Researcher: The target is PBS lyase from Pseudomonadota: MKMLESDINDLLDKLDGLGSDQEFYAARELGKLGDKLPTLLLKKYQTSRKWQARCSCVFHSIRFARVVDEAVQLGVQALSDKSKVVRYRACMLLACSLNANALSALKELEANATDTETRANAHAAIDAIEHQNSNYFVDRTHSGKVKLEFD

The starting minibinder is: REIVLGSIDMIELMTDEELLDLLRDSLRRIAAILGEPRPGARVTVAVEAPSLSEPYRKSRPAADLFDEELLDAVAREFLVAIRKWIRAIRASQ

The two are predicted to dock like this:
């Protein structure tokens, strides 16, 4: 990886959560940083005022959740986000991590969240971790799932 | 890398038009993520179920996603496969 710090910061600024071609391009280029990326996304999360940008940081950290501690740290911090959409993505990240260290935070969220959606998402993430199977987050009836895979 | 379309239960409740729209939207998002086709790159639809030792799978070249007529054909082909596989899963219990 031969990117300048200013180039990295410019790419991070494009993670605005709007689902644009610019966001996906930036995520692809940042992906070249490999396991160094989650630390940058954690810092970006902590300084972003807009929920969409915070959500983008969580979303683009999911693929690292099984291997990079900072991705899990971001997921745990984001469980307390004021945006229910960010909390949903945090639950998804932690479900994908299969990391039992997240269970206490998820159980606290399930017990204390005032909205039905956040409680259900926390429950599903707990279920996924306890069964060591991230499919339990998306297939809550355990019926099976339909997906697209791509290189 | 993957995009989850939904649980089997949710997919069964969709009309063919709803599922086709979901497939088209998801395939367009994959094309945007890939940016350009690489030789040998593929896109695969898969159905997993607890009763299956191996998921059902069907693949097409990822290059097909960069032509709207081919993308639509992929979406329709994947829809047919999904419906067939879910029926097979339900028939086996």
């Amino acid at each position: 990886m031969k990117m300048l710090e200013s180039d990295i910061n410019d790419l991070l600024d494009k993670l605005d959560g709007l689902g644009s071609d610019q966001e996906f391009y930036a995520a692809r280029e940042l992906g070249k940083l490999g396991d160094k990326l989650p630390t940058l996304l954690l810092k970006k999360y902590q300084t972003s005022r807009k929920w969409q940008a915070r959500c983008s940081c969580v979303f683009h950290s999911i693929r690292f959740a099984r291997v990079v501690d900072e991705a899990v740290q971001l997921g745990v911090q984001a469980l307390s986000d004021k945006s229910k959409v960010v909390r949903y993505r945090a639950c998804m990240l932690l479900a994908c991590s299969l990391n039992a260290n997240a269970l206490s935070a998820l159980k606290e969220l399930e017990a204390n969240a005032t909205d039905t959606e956040t409680r259900a998402n926390a429950h599903a993430a707990i279920d996924a971790i306890e069964h060591q199977n991230s499919n339990y987050f998306v297939d809550r009836t355990h019926s099976g799932k339909v997906k697209l895979e791509f290189d | 890398r993957e995009i989850v379309l939904g649980s089997i239960d949710m997919i069964e409740l969709m009309t063919d038009e709803e599922l086709l729209d979901l497939l088209r939207d998801s395939l367009r998002r994959i094309a945007a993520i890939l940016g350009e086709p690489r030789p040998g790159a593929r896109v695969t639809v898969a159905v997993e179920a607890p009763s299956l030792s191996e998921p059902y799978r069907k693949s097409r070249p990822a290059a097909d996603l960069f032509d709207e007529e081919l993308l639509d054909a992929v979406a329709r082909e994947f829809l047919v496969a999904i419906r067939k596989w879910i029926r097979a899963i339900r028939a086996s219990q």

Modeller: The structures and binding effects discussed here are plausible, but all are computed rather than measured.

Researcher: With the starting design as the reference, what do the binder substitutions L13A and L27F do?

Modeller: Predicted binding is about unchanged. Position 13, in helix 1, makes no steady target contact with either side chain. In helix 2, Phe27 rests against the target's Leu148 as leucine does, exchanging one hydrophobic partner for another. Neither substitution is kept.

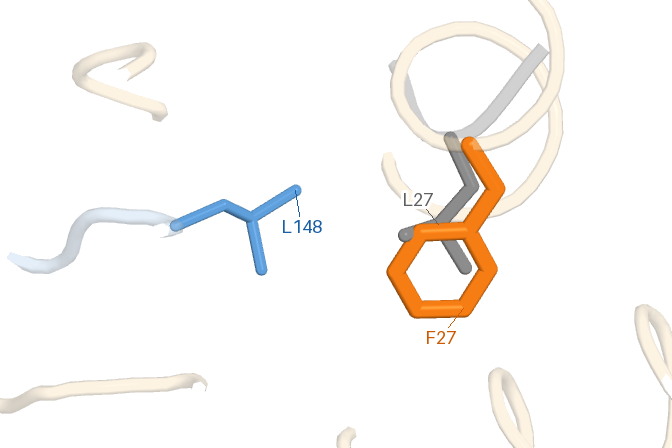
L27F beside the target's Leu148, with the old side chain gray, the new one orange and target residues blue. Dashes in these pictures mark polar contacts in a single prediction; the discussion ignores those that don't recur across predictions.

Researcher: What about L13A with E69P, in helix 4?

Modeller: Again, predicted binding holds level and the reference stays. Neither position engages the target steadily, before or after.

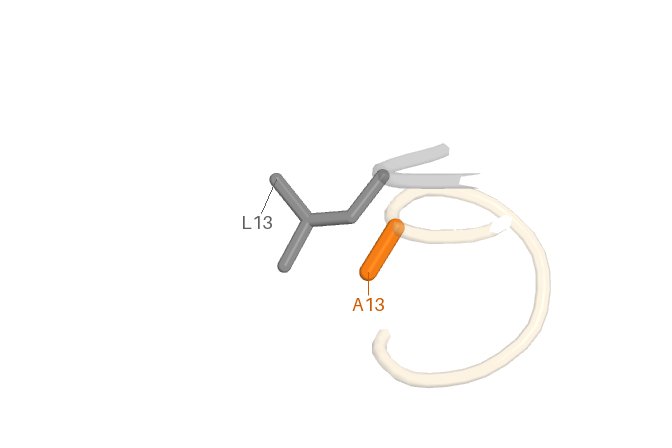
L13A, with no target residue near enough to draw.

Researcher: And L13A and E69P together with E18Q, in helix 2?

Modeller: This mutant is predicted to diminish binding and is dropped. Only E18Q distinguishes it from the previous one, yet none of the three positions has a lasting target contact, so the cause is unclear.

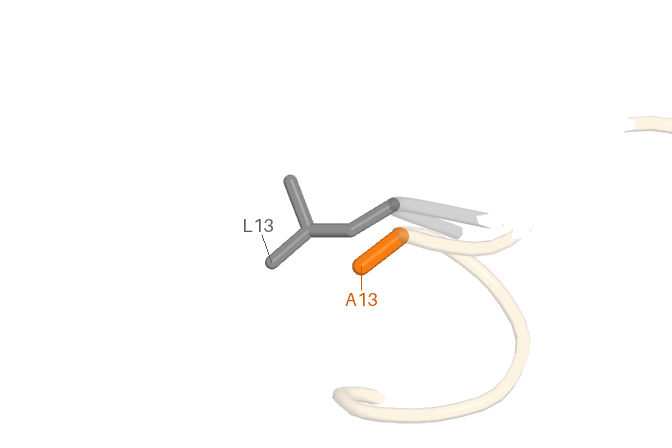
L13A, without any target residue in drawing range.

Researcher: How do E2T and K84Q fare?

Modeller: They are predicted to diminish binding, so neither stays. Glu2, in binder strand 1, forms salt bridges with the target's Lys145 and Lys147, whereas neutral threonine merely leans on Lys147. Losing that charge pairing is the likelier cause, since position 84 in helix 4 has no steady contact.

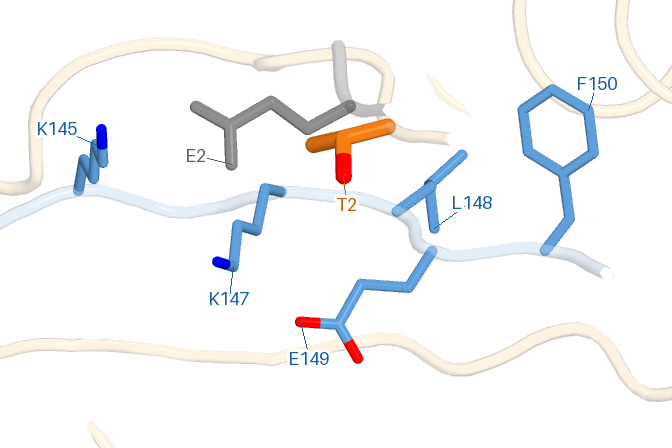
E2T near the target's Lys145, Lys147 and Glu149.

Researcher: What happens with I30W, R42N and A46W?

Modeller: The combination is predicted to diminish binding and is set aside. Ile30 in helix 2 touches the target's Leu148 and Phe150, but tryptophan reaches only Phe150, perhaps fitting poorly because of its bulk. In strand 2, Asn42 and Trp46 preserve the backbone hydrogen bonds to the target's Asp151 and Lys147, respectively.

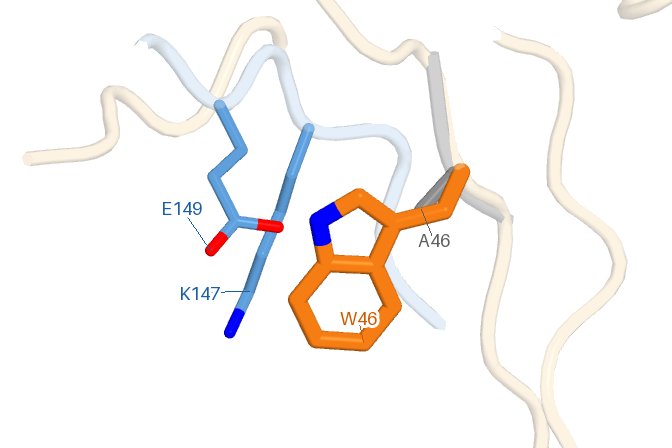
A46W beside the target's Lys147 and Glu149.

Researcher: What of I8V and R42Y?

Modeller: Predicted binding hardly moves, and the reference stands. Val8 in helix 1, though smaller, keeps isoleucine's contacts with the target's Ser143 and Gly144. Tyr42 loses the hydrogen bonds to the target's Asp151, suggesting they are dispensable here.

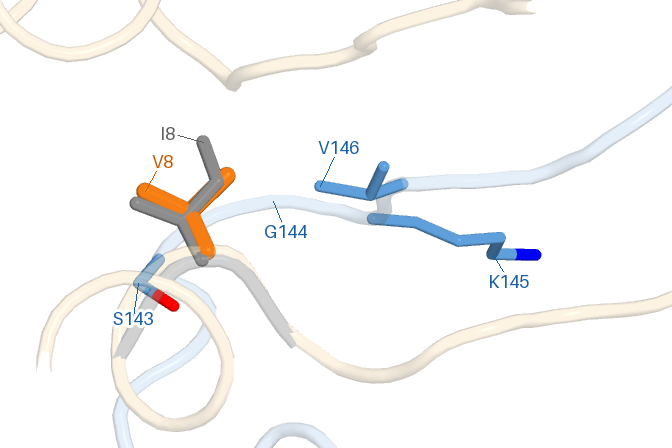
I8V near the target's Ser143 and Gly144.

Researcher: And R1F with I3A, both in strand 1?

Modeller: These leave predicted binding much the same and are not adopted. Phe1 gives up arginine's hydrogen bond to the target's Asp151, but positions 1 and 3 still pair with the target's Phe150 and Leu148. That pairing runs through the backbone, which may explain the tolerance.

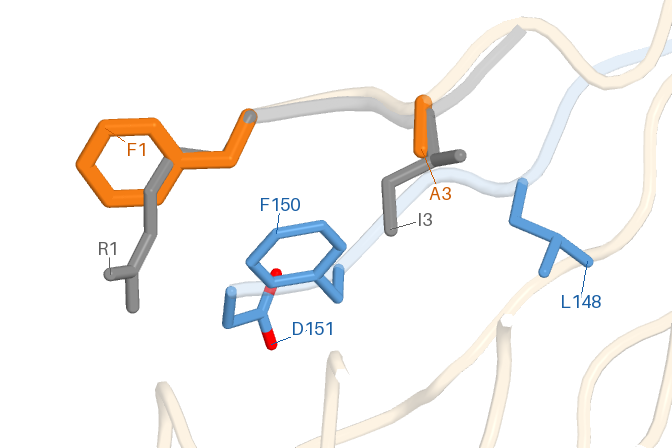
R1F and I3A alongside the target's Leu148, Phe150 and Asp151.

Researcher: What do G6L, V43T and V45I do?

Modeller: They are predicted to diminish binding sharply and are discarded. The mutant has no reliable placement on the target. In the reference, Gly6 of strand 1 hydrogen-bonds to the backbone of the target's Val146, while in strand 2 Val43 grazes the target's Glu149 and Val45 meets its Leu148. Leucine may crowd a spot suited to glycine, though no substitution is isolated.

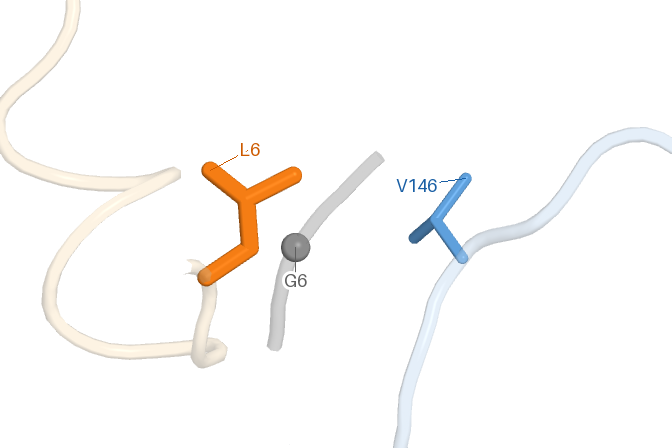
G6L laid onto the reference pose beside the target's Val146.

Researcher: How about D9Y and L34N?

Modeller: This pair is predicted to diminish binding, so the reference remains. The pose shifts, and position 9 in helix 1 trades a hydrogen bond with the target's Thr141 for contacts with its His131, Asn133 and Tyr136. In helix 2, polar Asn34 still meets the target's Phe150, probably suiting that ring less than leucine, and the binder's Ile33 loses touch with it.

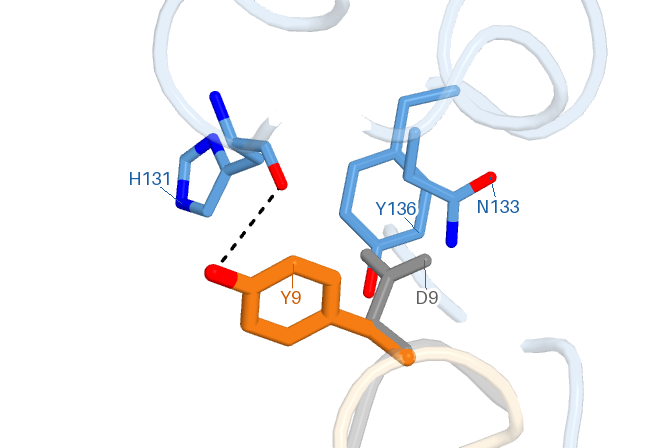
D9Y among the target's His131, Asn133 and Tyr136.

Researcher: What about L13A and E18Q on their own?

Modeller: Together they are predicted to boost binding, and this mutant becomes the reference. Both positions gain steady contacts. Ala13 nestles against the target's Phe59 and Ile62, and its backbone hydrogen-bonds to the target's Arg63, whose own backbone bonds to Gln18. The binder's Asp9 also switches from the target's Thr141 to Tyr88. A small side chain may let helix 1 approach the target's helices, but earlier Ala13 mutants lack these contacts, so the combination seems to matter.

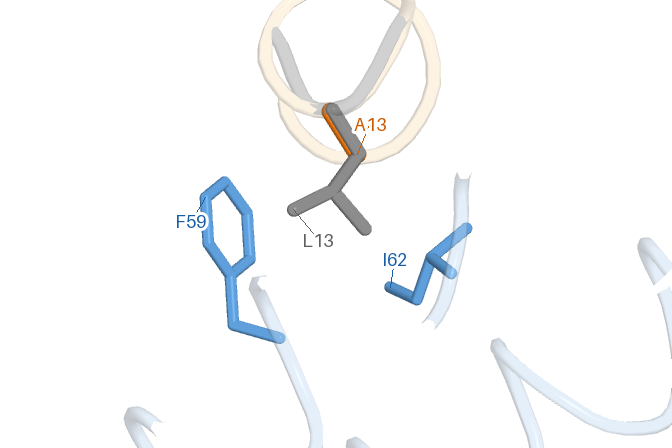
L13A against the target's Phe59 and Ile62.

Researcher: From there, what do S7D, M10D and R42W do?

Modeller: They are predicted to diminish binding and go no further. In the reference, Met10 of helix 1 lies against the target's Met92, Cys96, Phe137 and Val138. Aspartate loses all of that, plausibly because a short, charged side chain suits a hydrophobic patch poorly. Asp7, in strand 1, also loses serine's contact with Val138, while Trp42 retains the bonds to the target's Asp151.

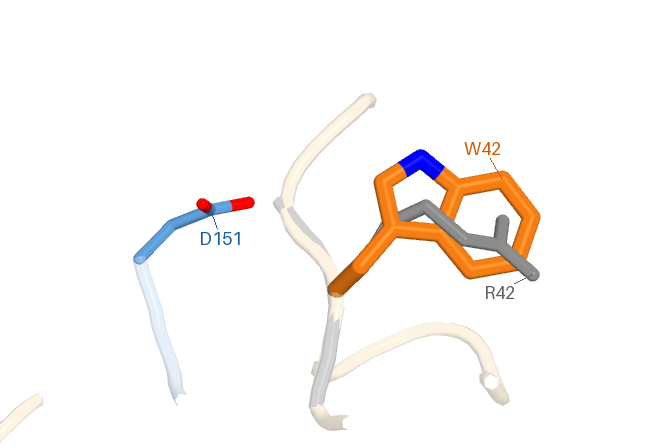
R42W beside the target's Asp151.

Researcher: And R1L, I3L and E12N?

Modeller: The mutant is predicted to diminish binding greatly, so it is dropped. Both leucines preserve the strand pairing, though the side-chain bond from position 1 to the target's Asp151 goes. Asn12 in helix 1 loses glutamate's faint touch on the target's Phe59, and the binder's Val4 and Ser7 leave the target's Asn135 and Val138. These changes hardly account for so large a fall.

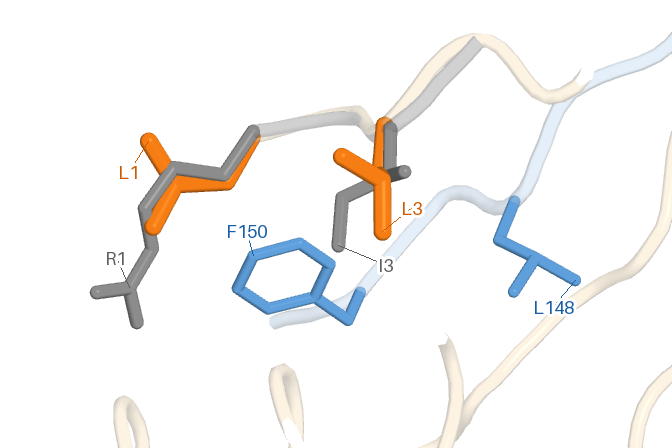
R1L and I3L alongside the target's Leu148 and Phe150.

Researcher: What comes of I11V with L27F?

Modeller: These are predicted to diminish binding steeply, and neither is carried forward. Val11 in helix 1 still touches the target's Val146, and Phe27 its Leu148. Since L27F appears tolerated earlier, the shorter valine may underfill its space, but the contacts do not establish that.

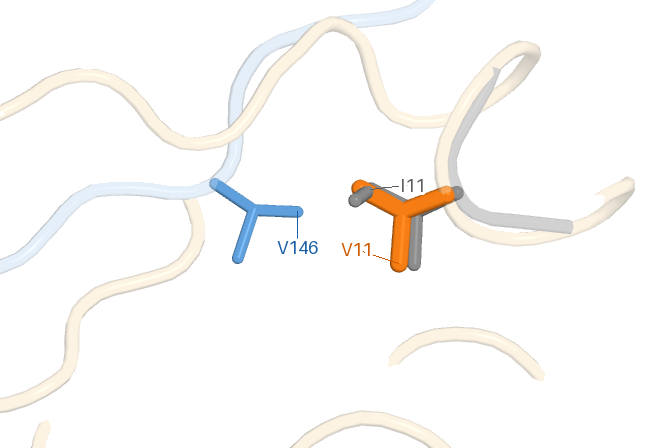
I11V beside the target's Val146.

Researcher: And L27F with V80P, in helix 4?

Modeller: Predicted binding stays about even, leaving the reference in place. Phe27 keeps the contact with the target's Leu148, and position 80 has no steady partner either way. Elsewhere, the binder's Ile3, Glu12 and Thr15 pick up the target's Phe150, Phe24 and Arg63, respectively, without evident benefit.

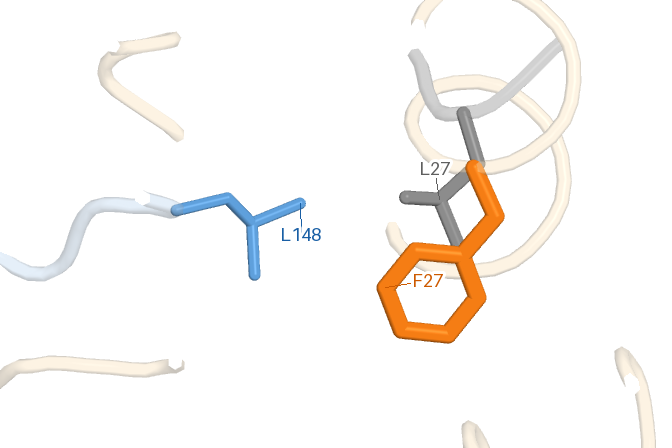
L27F next to the target's Leu148.

Researcher: What about L27F, E69P and V80P together?

Modeller: This trio is predicted to boost binding and becomes the reference. It gains the same contacts as the previous mutant, and neither proline engages the target steadily. E69P is the only difference, so it helps in this background despite showing no benefit earlier. Proline might restrain the binder's backbone, but the interface offers no explanation.

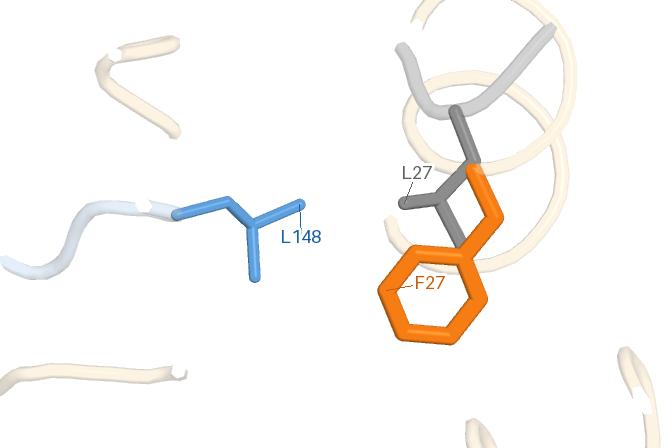
L27F against the target's Leu148.

Researcher: How do R1S, A13V and V43R fare?

Modeller: They are predicted to diminish binding severely and are not kept. No dependable pose emerges. In the reference, Arg1 lies on the target's Phe150, Ala13 meets its Phe59 and Ile62, and Val43 only brushes its Glu149. Branched valine could crowd position 13, or arginine could unsettle strand 2, but their effects cannot be separated.

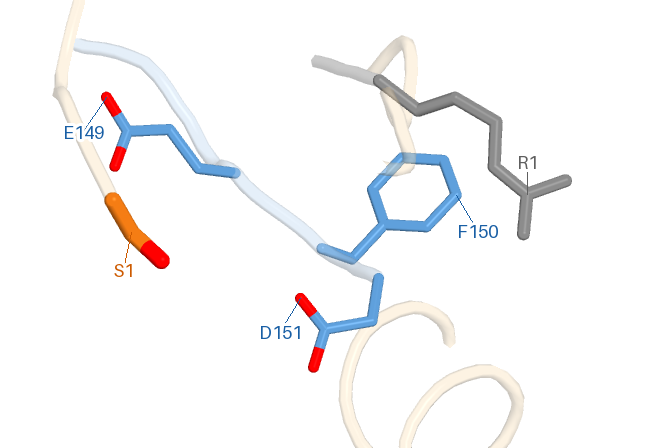
R1S laid onto the reference pose near the target's Glu149, Phe150 and Asp151.

Researcher: And E2P, S26N and A49I?

Modeller: These too are predicted to diminish binding heavily, so the reference holds. Pro2 loses the salt bridge to the target's Lys147, and the binder's Arg1 no longer pairs with the target's Phe150. Proline's constrained backbone probably distorts the strand. Asn26 in helix 2 skims the target's Leu148 as serine does, while Ile49, in a loop, makes fuller contact with the target's Gly144.

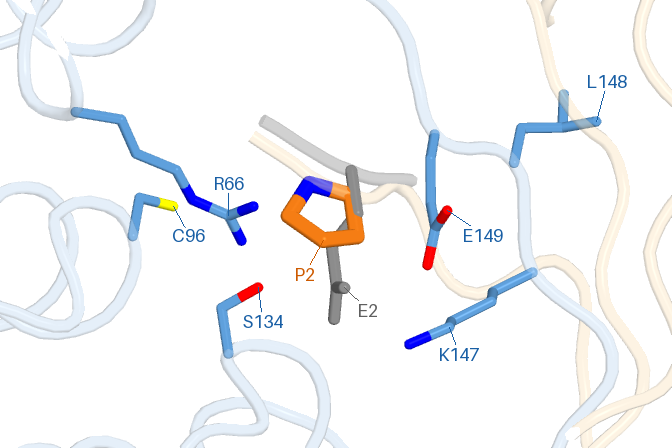
E2P near the target's Lys147, Leu148 and Glu149.

Researcher: Which design comes out best overall?

Modeller: The one carrying L13A, E18Q, L27F, E69P and V80P, which is predicted to boost binding greatly over the start: REIVLGSIDMIEAMTDEQLLDLLRDSFRRIAAILGEPRPGARVTVAVEAPSLSEPYRKSRPAADLFDEPLLDAVAREFLPAIRKWIRAIRASQ

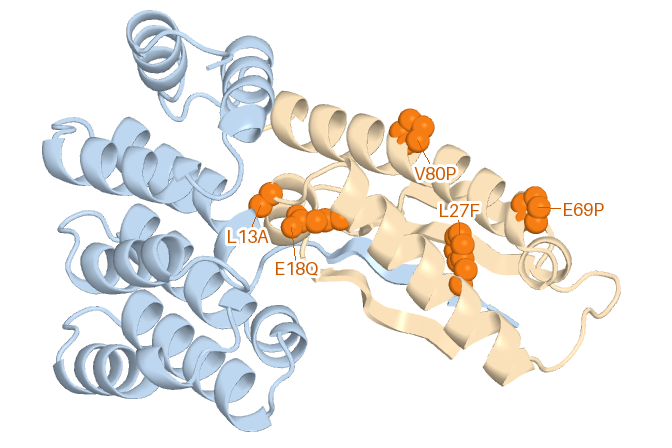
The final complex, with the target pale blue, the binder pale orange and substituted side chains as orange spheres.

Researcher: What does this target want from a binder?

Modeller: The predictions favor two binder strands pairing with the target's backbone along Lys145 to Phe150. Hydrophobic side chains cover that segment: the binder's Leu5, Ile11, Val47 and Ile82 on Val146; Phe27, Ile30, Val45 and Phe78 on Leu148; and Ile30, Ile33 and Leu34 on Phe150. The binder's Glu2 and Glu48 complement the target's Lys147.

They also favor contact with the target's helices, through hydrophobic Met10 on Met92 and Phe137, small Ala13 on Phe59 and Ile62, and polar Gln18 and Asp9 bonding to Arg63 and Tyr88.

Although these changes only appear in combinations, the predictions argue against losing the acid at binder position 2, adding bulk at 6, 13 or 30, placing charge at 10, shortening Ile11, or making position 34 polar.